The target is chromosome 7 open reading frame 50 from Boreoeutheria, possibly just one domain of it.

Target sequence: DVDTELSPEEKRVLERKLKKERKKAERQRLRESGITAQNPPARHSGAELALAYLCGWAQKHKDWRFQKTRQTWLLLHMYNSDKVPNEHFPTLLAYLEGLQGRARELTVQKAEALMQELDEVGARDPDPLLLEKAQRARQVLQLLS

Starting binder sequence: NEEEEEEEIERRFREEFSKIRERFLERLARARDRREKKRLKKRFRRQFYRLFKRYGDEISLEIWLRFFRFYRKLIQ

Structure prediction before any mutation:
Amino acid sequence: DVDTELSPEEKRVLERKLKKERKKAERQRLRESGITAQNPPARHSGAELALAYLCGWAQKHKDWRFQKTRQTWLLLHMYNSDKVPNEHFPTLLAYLEGLQGRARELTVQKAEALMQELDEVGARDPDPLLLEKAQRARQVLQLLS
Amino acid sequence: NEEEEEEEIERRFREEFSKIRERFLERLARARDRREKKRLKKRFRRQFYRLFKRYGDEISLEIWLRFFRFYRKLIQ
């Protein structure tokens, strides 16, 4: 009678896999019962957190506080309309007006670089996406320079 | 009439740019060394962006890019 036994390491791997499957099944069961969207707190994306940060600032929410991580995210993604939609960009411009020091300098330099890139590329082969970024860059330069 | 108003705004912007450009070029021609030329270019940059701040989005992106190109060539 030949019996195939799992090694201790194989048993631990199997146990972890079964635990993952049970957790997945538990999530599915909760979803089917209609509890999913309101019980497990969804992890908010960086975009959702940064836009909430911006909106809280604009609404003067009493619990609002400066968060460098959220500001950095906004400055990094401000030219991507998929991440910072056009409806939020005027609010971001208002927020940017208060920038000082190195963050302000880098923001101006990046906007200048985008305008320069458009002049070198867009005149020969205009890219609608680059043109949209250039429009945002113009607004930044008009505000901060 | 919106087209006439836009043309007047662009004409006024061109006129103001021409004034700061002529003053810049006149002073640049008299500049004695590299340090003075650098100071003049910094002043011209401030004047150029102040002008664009005044006109805001009343100037089309196409016009803005044209004058930005002129400005860049002047400070090279």
């Amino acid at each position: 009678d030949v019996d195939t036994e799992l090694s201790p390491e194989e048993k631990r791997v199997l146990e972890r896999k079964l635990k993952k499957e049970r957790k997945k099944a538990e999530r599915q069961r909760l979803r089917e019962s209609g509890i999913t969207a309101q019980n497990p707190p969804a992890r908010h994306s960086g975009a959702e957190l940064a836009l909430a940060y911006l909106c809280g600032w604009a609404q003067k929410h009493k619990d609002w506080r400066f968060q460098k991580t959220r500001q950095t995210w906004l400055l990094l993604h401000m030219y991507n309309s998929d991440k910072v939609p056009n409806e939020h960009f005027p609010t971001l411009l208002a927020y940017l007006e208060g920038l000082q020091g190195r963050a302000r300098e880098l923001t101006v330099q990046k906007a200048e670089a985008l305008m320069q890139e458009l002049d070198e590329v867009g005149a020969r082969d205009p890219d609608p996406l680059l043109l949209e970024k250039a429009q945002r860059a113009r607004q930044v330069l008009q505000l901060l320079s | 009439n919106e087209e006439e108003e836009e043309e007047e705004i662009e004409r006024r912007f061109r006129e103001e740019f021409s004034k700061i450009r002529e003053r810049f070029l006149e002073r640049l021609a008299r500049a004695r060394d590299r340090r003075e030329k650098k100071r003049l270019k910094k002043r011209f940059r401030r004047q150029f962006y102040r002008l664009f701040k005044r006109y805001g989005d009343e100037i089309s992106l196409e016009i803005w890019l044209r004058f930005f190109r002129f400005y860049r060539k002047l400070i090279q």

All structures and changes in binding described here are computed predictions, not measurements.

The starting binder has no reliable pose, so its loop residue Ile59 and third-helix residue Trp64 have no assignable partners. Might Ile59Leu + Trp64Phe make it a weaker binder? Not weaker; it is predicted to be stronger, in fact. A defined pose appears, with Leu59's backbone hydrogen-bonded to the target's Arg138 and Phe64 against the target's Met115 and Arg138. The smaller ring may fit more easily, but neither mutation can be credited separately. This mutant becomes the template, the best design so far, on which further mutations are made.

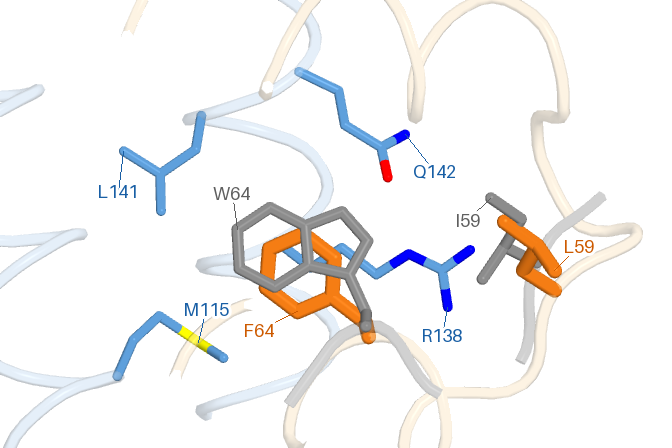
Ile59Leu + Trp64Phe, with old side chains in gray, new ones in orange, and target residues Met115, Arg138, Leu141 and Gln142 in blue. These views use one predicted model apiece and draw its polar contacts as dashes; some don't hold up in repeat predictions, and the text doesn't count them.

Phe64 rests on the target's Met115 and Arg138, and Phe68, a turn along, on Met115 and Gln116. Will Phe64Thr + Phe68Tyr let the binder engage more strongly? No, less strongly, according to the prediction. The pose becomes uncertain. Losing one ring and adding a hydroxyl to the other could each disturb the nonpolar cover over Met115.

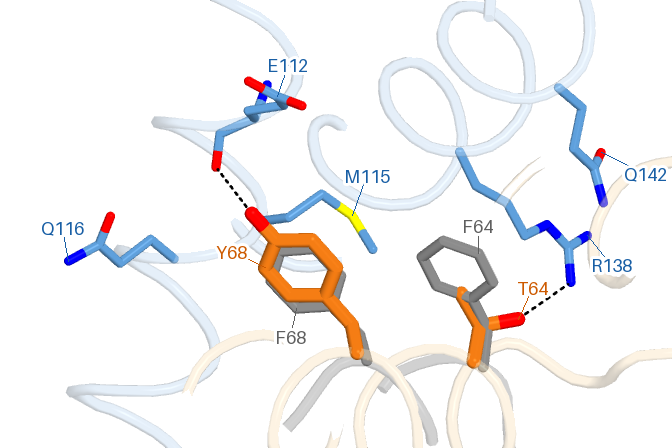
Phe64Thr + Phe68Tyr beside target residues Glu112, Met115, Gln116, Arg138 and Gln142.

In the binder's second helix, Arg45 forms a salt bridge with the target's Glu112, while Tyr49 hydrogen-bonds to Glu112 and touches Leu141 and Ser145. Is Arg45Lys + Tyr49Leu a gain, a loss or a wash? A predicted loss, with no dependable pose. Lysine keeps the charge but offers fewer hydrogen bonds, and leucine lacks the hydroxyl, so either could loosen the hold on Glu112.

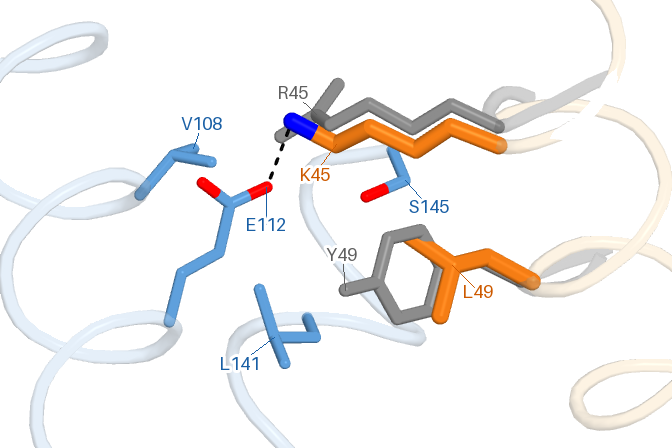
Arg45Lys + Tyr49Leu near target residues Val108, Glu112, Leu141 and Ser145.

The template pairs Arg45 with the target's Glu112, and Leu59's backbone with Arg138. Is Arg45His + Leu59Glu likely to harm binding? Yes, the predicted harm is large. The binder no longer docks convincingly. Histidine is shorter and mostly uncharged, and glutamate puts a charge in place of a nonpolar side chain, but this mutant cannot separate their effects.

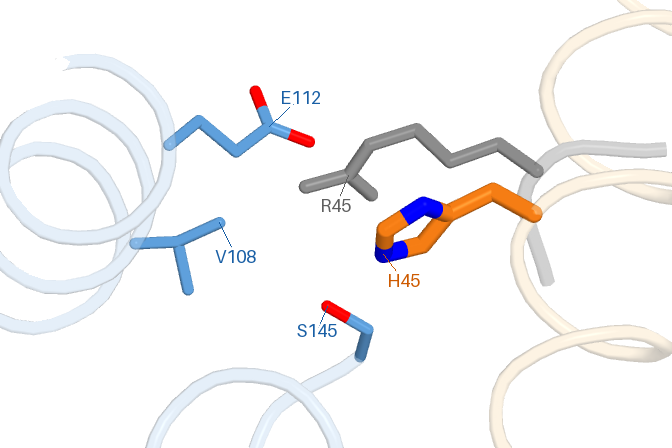
Arg45His laid onto the template's pose, with target residues Val108, Glu112 and Ser145.

Arg34, also in the second helix, has no lasting contact with the target. Does Arg34Lys do anything to binding? Not really; it is predicted to be neutral. Lysine finds no partner either, as expected of a conservative swap away from the interface, and the template stays.

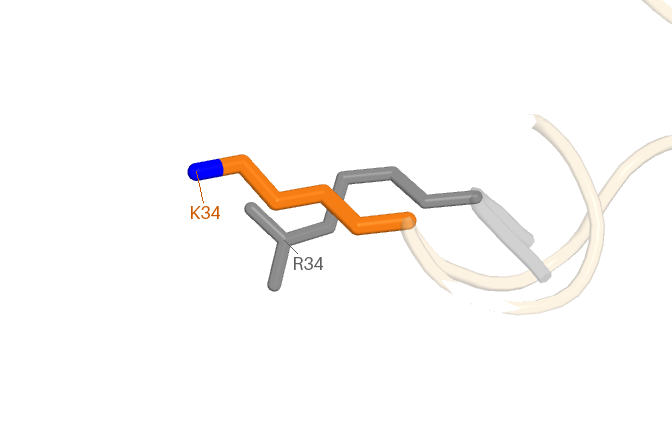
Arg34Lys, with no target residue close enough to be drawn.

Arg45 still supplies the salt bridge to the target's Glu112. Would you expect Arg45Asn to help engagement? No, it is expected to hinder it. No clear pose remains. This single mutation shows that the position matters, probably because short, neutral asparagine lacks arginine's reach and charge.

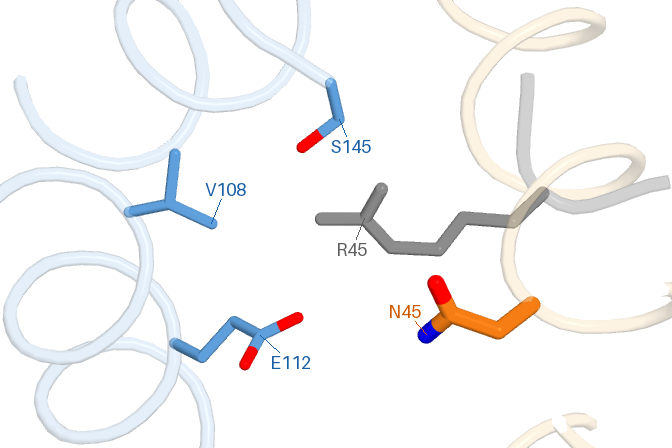
Arg45Asn near target residues Val108, Glu112 and Ser145.

Tyr49 meets the target's Glu112, Leu141 and Ser145, while Leu65 in the third helix lies on Met115 and Leu118. Might Tyr49Arg + Leu65Ala weaken binding? Not weaker, just about equivalent in the prediction. The binder shifts: Arg49 touches Ser145 and hydrogen-bonds to its backbone, and Ala65 keeps both partners and adds Asp119. Arg72 takes over the Glu112 salt bridge from Arg45, Phe68 moves from Met115 to Leu141, and Phe64 replaces Lys53 at Gln142. These trades apparently cancel, and the template is unchanged.

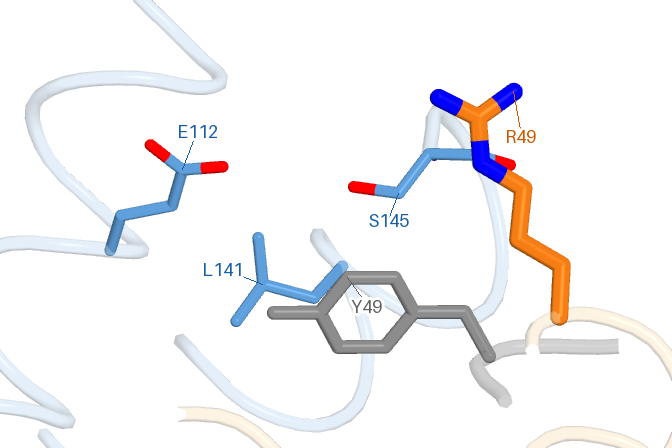
Tyr49Arg with target residues Glu112, Leu141 and Ser145.

The template's Phe68 covers the target's Met115 and Gln116. Will Phe68Glu give stronger engagement? No, it is modelled as weaker, and the binder cannot be placed with confidence. A carboxylate is probably a poor cover for methionine, and may also be repelled by the target's nearby Glu112.

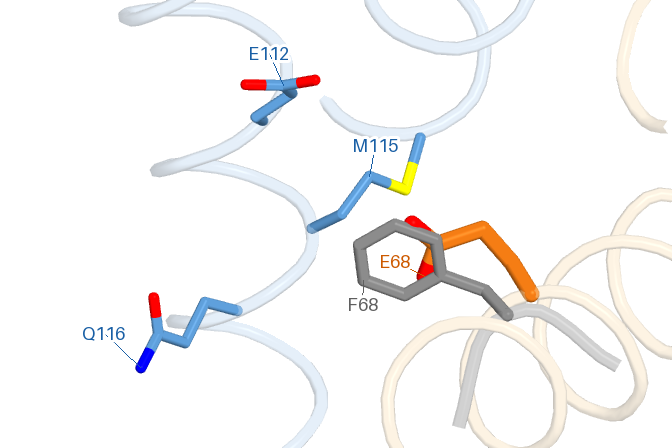
Phe68Glu beside target residues Glu112, Met115 and Gln116.

Arg69, in the third helix, leans on the target's Asp119 and forms a salt bridge with it. Is Arg69Ser a gain, a loss or a wash? A computed wash. Serine hydrogen-bonds to Asp119 instead, and the binder's Lys53 leaves Gln142. A small polar partner seems sufficient here, but the template keeps arginine.

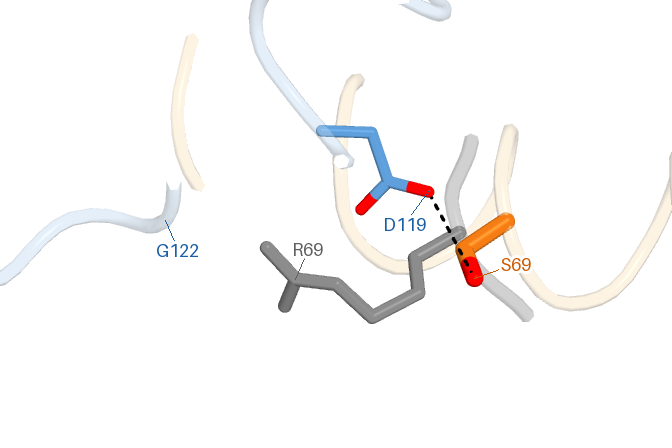
Arg69Ser with target residues Asp119 and Gly122.

Leu65 sits against the target's Met115 and Leu118. Is Leu65Phe likely to be harmful? No, it is predicted to be highly beneficial. The ring keeps both contacts and extends to Asp119 and Ala134, while the binder's Tyr71 gains a hydrogen bond to Glu112. Phenylalanine probably fills a largely nonpolar patch that leucine only partly covers. This mutant is the new template.

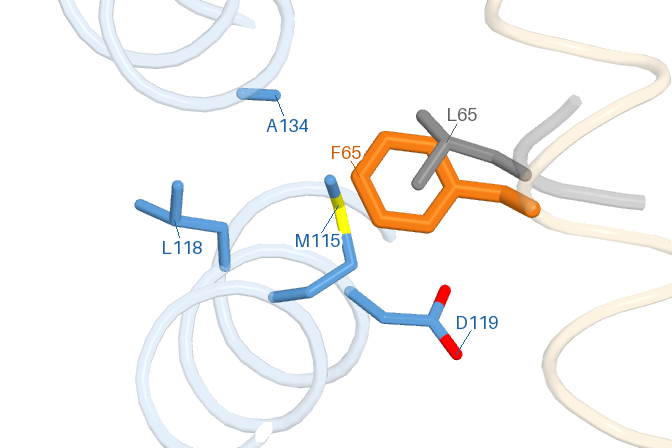
Leu65Phe among target residues Met115, Leu118, Asp119 and Ala134.

Leu59 holds the target's Arg138 through a backbone hydrogen bond. Does Leu59Tyr do anything to binding? Yes, it weakens predicted binding. Yet tyrosine keeps that bond, lies against Arg138 and hydrogen-bonds to Gln142. The binder's Leu61 also reaches Arg138, though Gly56 loses its backbone bond to it. The contacts do not clearly explain the decline; the loop may simply accommodate leucine better.

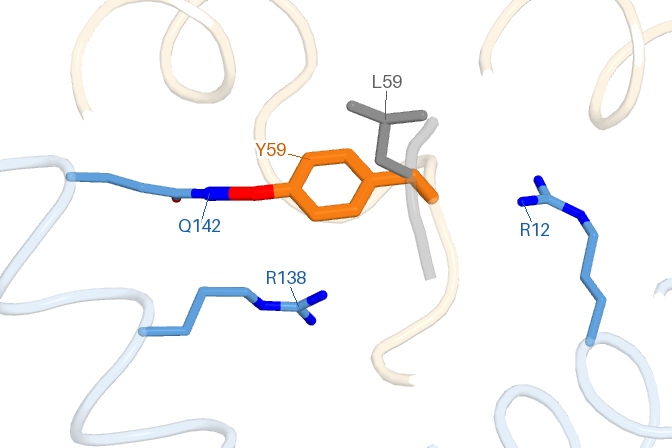
Leu59Tyr, with the old binder laid onto the new pose, near target residues Arg12, Arg138 and Gln142.

Phe65 spans the target's Met115, Leu118, Asp119 and Ala134. Would you expect Phe65Tyr to help? No, predicted engagement is essentially unaffected. Tyrosine keeps all these partners except Leu118, suggesting that the ring does the work and the hydroxyl adds little. Phenylalanine stays.

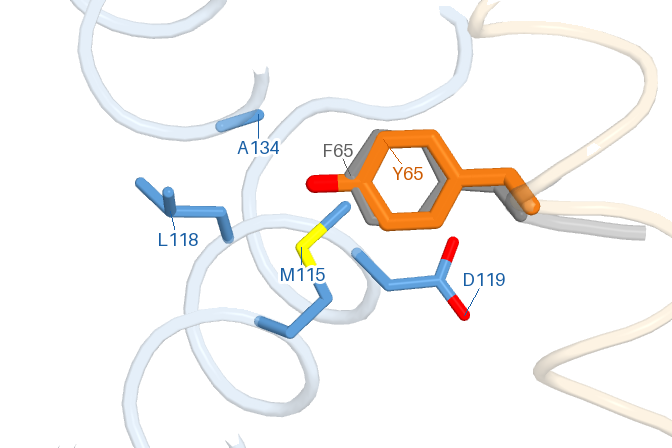
Phe65Tyr among target residues Met115, Leu118, Asp119 and Ala134.

Arg72, late in the third helix, touches and hydrogen-bonds to the target's Gln116. Might Arg72Met make a weaker binder? Not weaker; the prediction is stronger. Methionine gives up Gln116 and settles against Glu112. It may suit the carbon portion of that side chain while costing less to bury than a charged group. The template now carries Met72.

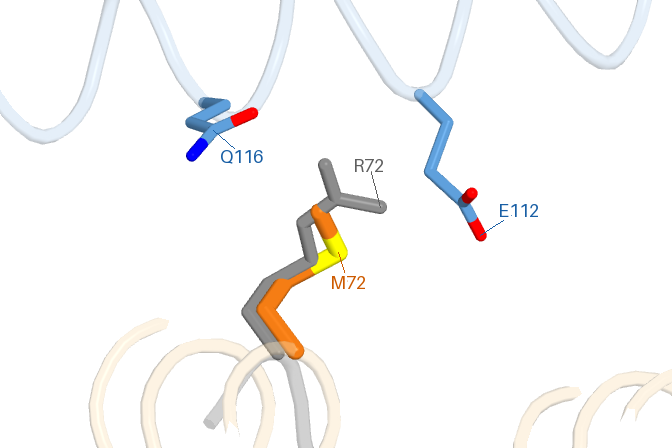
Arg72Met with target residues Glu112 and Gln116.

Lys53, in the second helix, rests on the target's Gln142. Will Lys53Phe let the binder engage more strongly? No, much less strongly in the model. Phenylalanine still touches Gln142, and Leu61 gains Arg138, but the binder loses contacts from Arg46 to Ser145, Gly56 to Arg138 and Met72 to Glu112. Such scattered losses suggest that a rigid ring unsettles the fit at this polar spot.

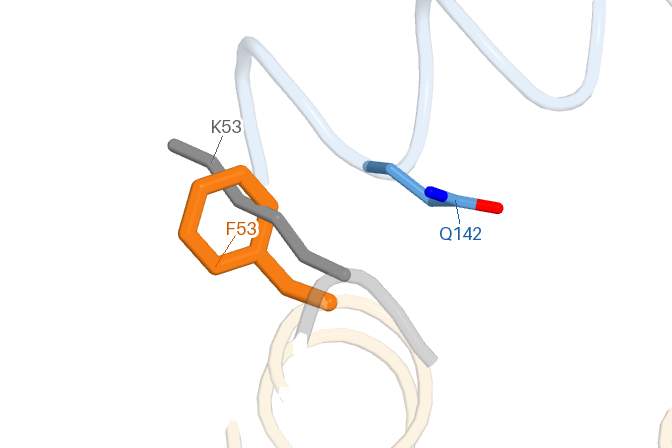
Lys53Phe beside the target's Gln142.

The template's Leu59 still makes its backbone bond to the target's Arg138. Is Leu59Glu alone a gain, a loss or a wash? A large predicted loss, with no trustworthy pose. Although glutamate might seem a natural partner for arginine, leucine's nonpolar side chain may be needed to seat the loop. This mutation could also account for much of the decline with Arg45His + Leu59Glu.

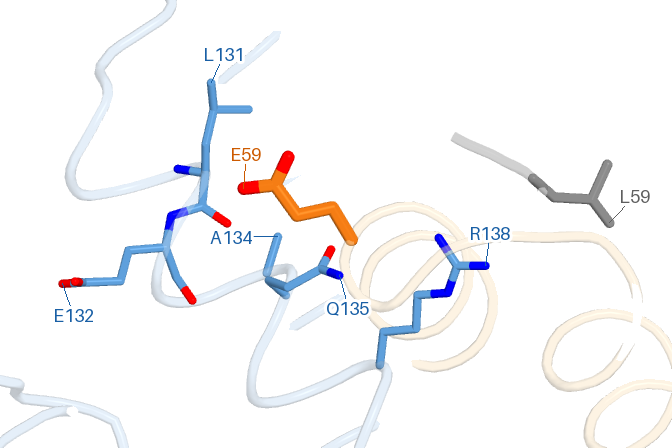
Leu59Glu laid onto the template's pose, with target residues Leu131, Glu132, Ala134, Gln135 and Arg138.

Leu61, early in the third helix, touches only the target's Ala134. Is Leu61Met likely to be harmful? No, it is predicted to be beneficial. Methionine adds Met115, Leu131, Gln135 and Arg138, although Gly56 loses its backbone bond to Arg138. The longer, unbranched chain probably reaches further between the target's helices. This mutant becomes the template.

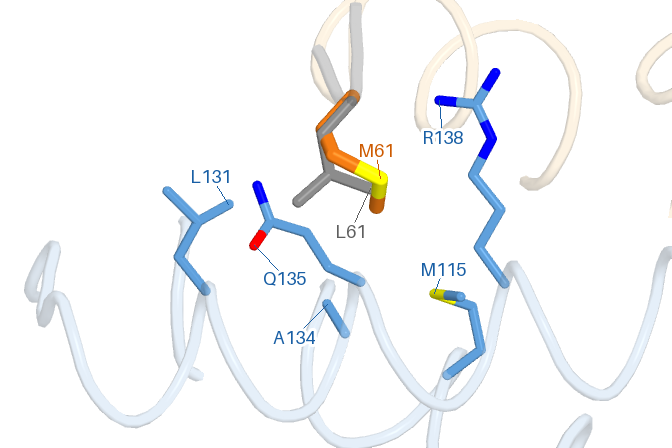
Leu61Met among target residues Met115, Leu131, Ala134, Gln135 and Arg138.

In this template, Arg45 forms its salt bridge with the target's Glu105 and lies on Val108. Does Arg45Leu do anything to binding? Yes, it is predicted to weaken it greatly. Leucine only grazes Glu112, and the binder's Tyr49, Tyr71 and Met72 all stop packing against that residue, though Gly56 regains its bond to Arg138. Arginine's long, charged side chain appears to anchor this acidic end of the site.

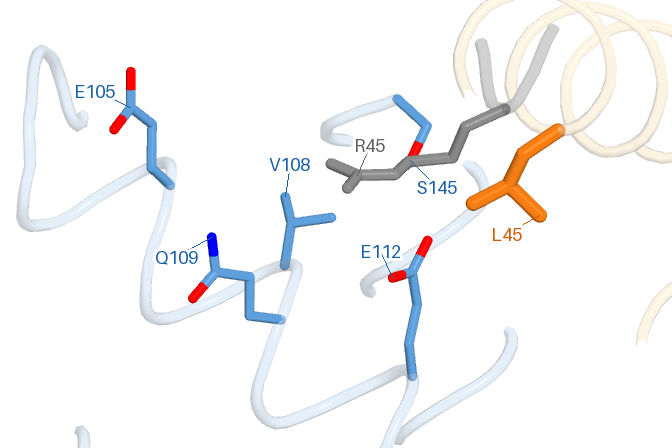
Arg45Leu near target residues Glu105, Val108, Gln109, Glu112 and Ser145.

The best design carries Ile59Leu + Leu61Met + Trp64Phe + Leu65Phe + Arg72Met. It has a well-defined modelled interface and is predicted to bind far better than the starting binder.

Final binder sequence: NEEEEEEEIERRFREEFSKIRERFLERLARARDRREKKRLKKRFRRQFYRLFKRYGDELSMEIFFRFFRFYMKLIQ

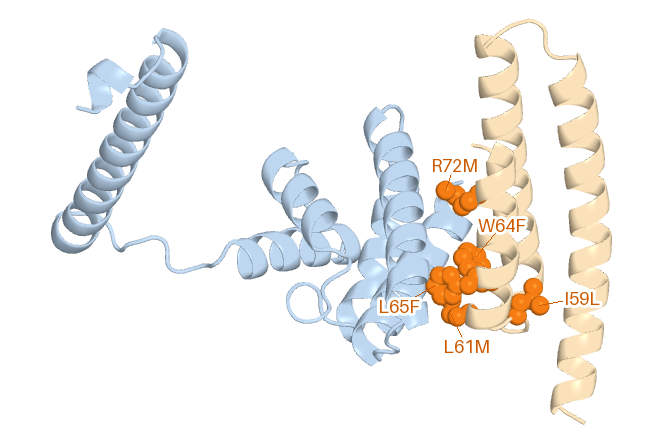
The whole final complex, with the target pale blue, the binder pale orange and side chains that differ from the start as orange spheres.

The predictions favor a nonpolar core over the target's Met115 and Ala134: flexible methionine at binder position 61, phenylalanine at 64 and 68, and phenylalanine or tyrosine at 65. Beside it, they favor leucine at 59, whose backbone holds the target's Arg138. At the acidic end, they favor Arg45 reaching the target's Glu105, with Tyr49 and Tyr71 hydrogen-bonding to Glu112 and Met72 resting against it. Position 69 can meet the target's Asp119 with either arginine or serine.

They disfavor glutamate at binder positions 59 and 68, tyrosine at 59, phenylalanine in place of Lys53, and short, uncharged replacements for Arg45. Extra contacts alone do not ensure a predicted gain; the clearest gains come from nonpolar side chains that extend the third helix's fit while the polar anchors stay in place.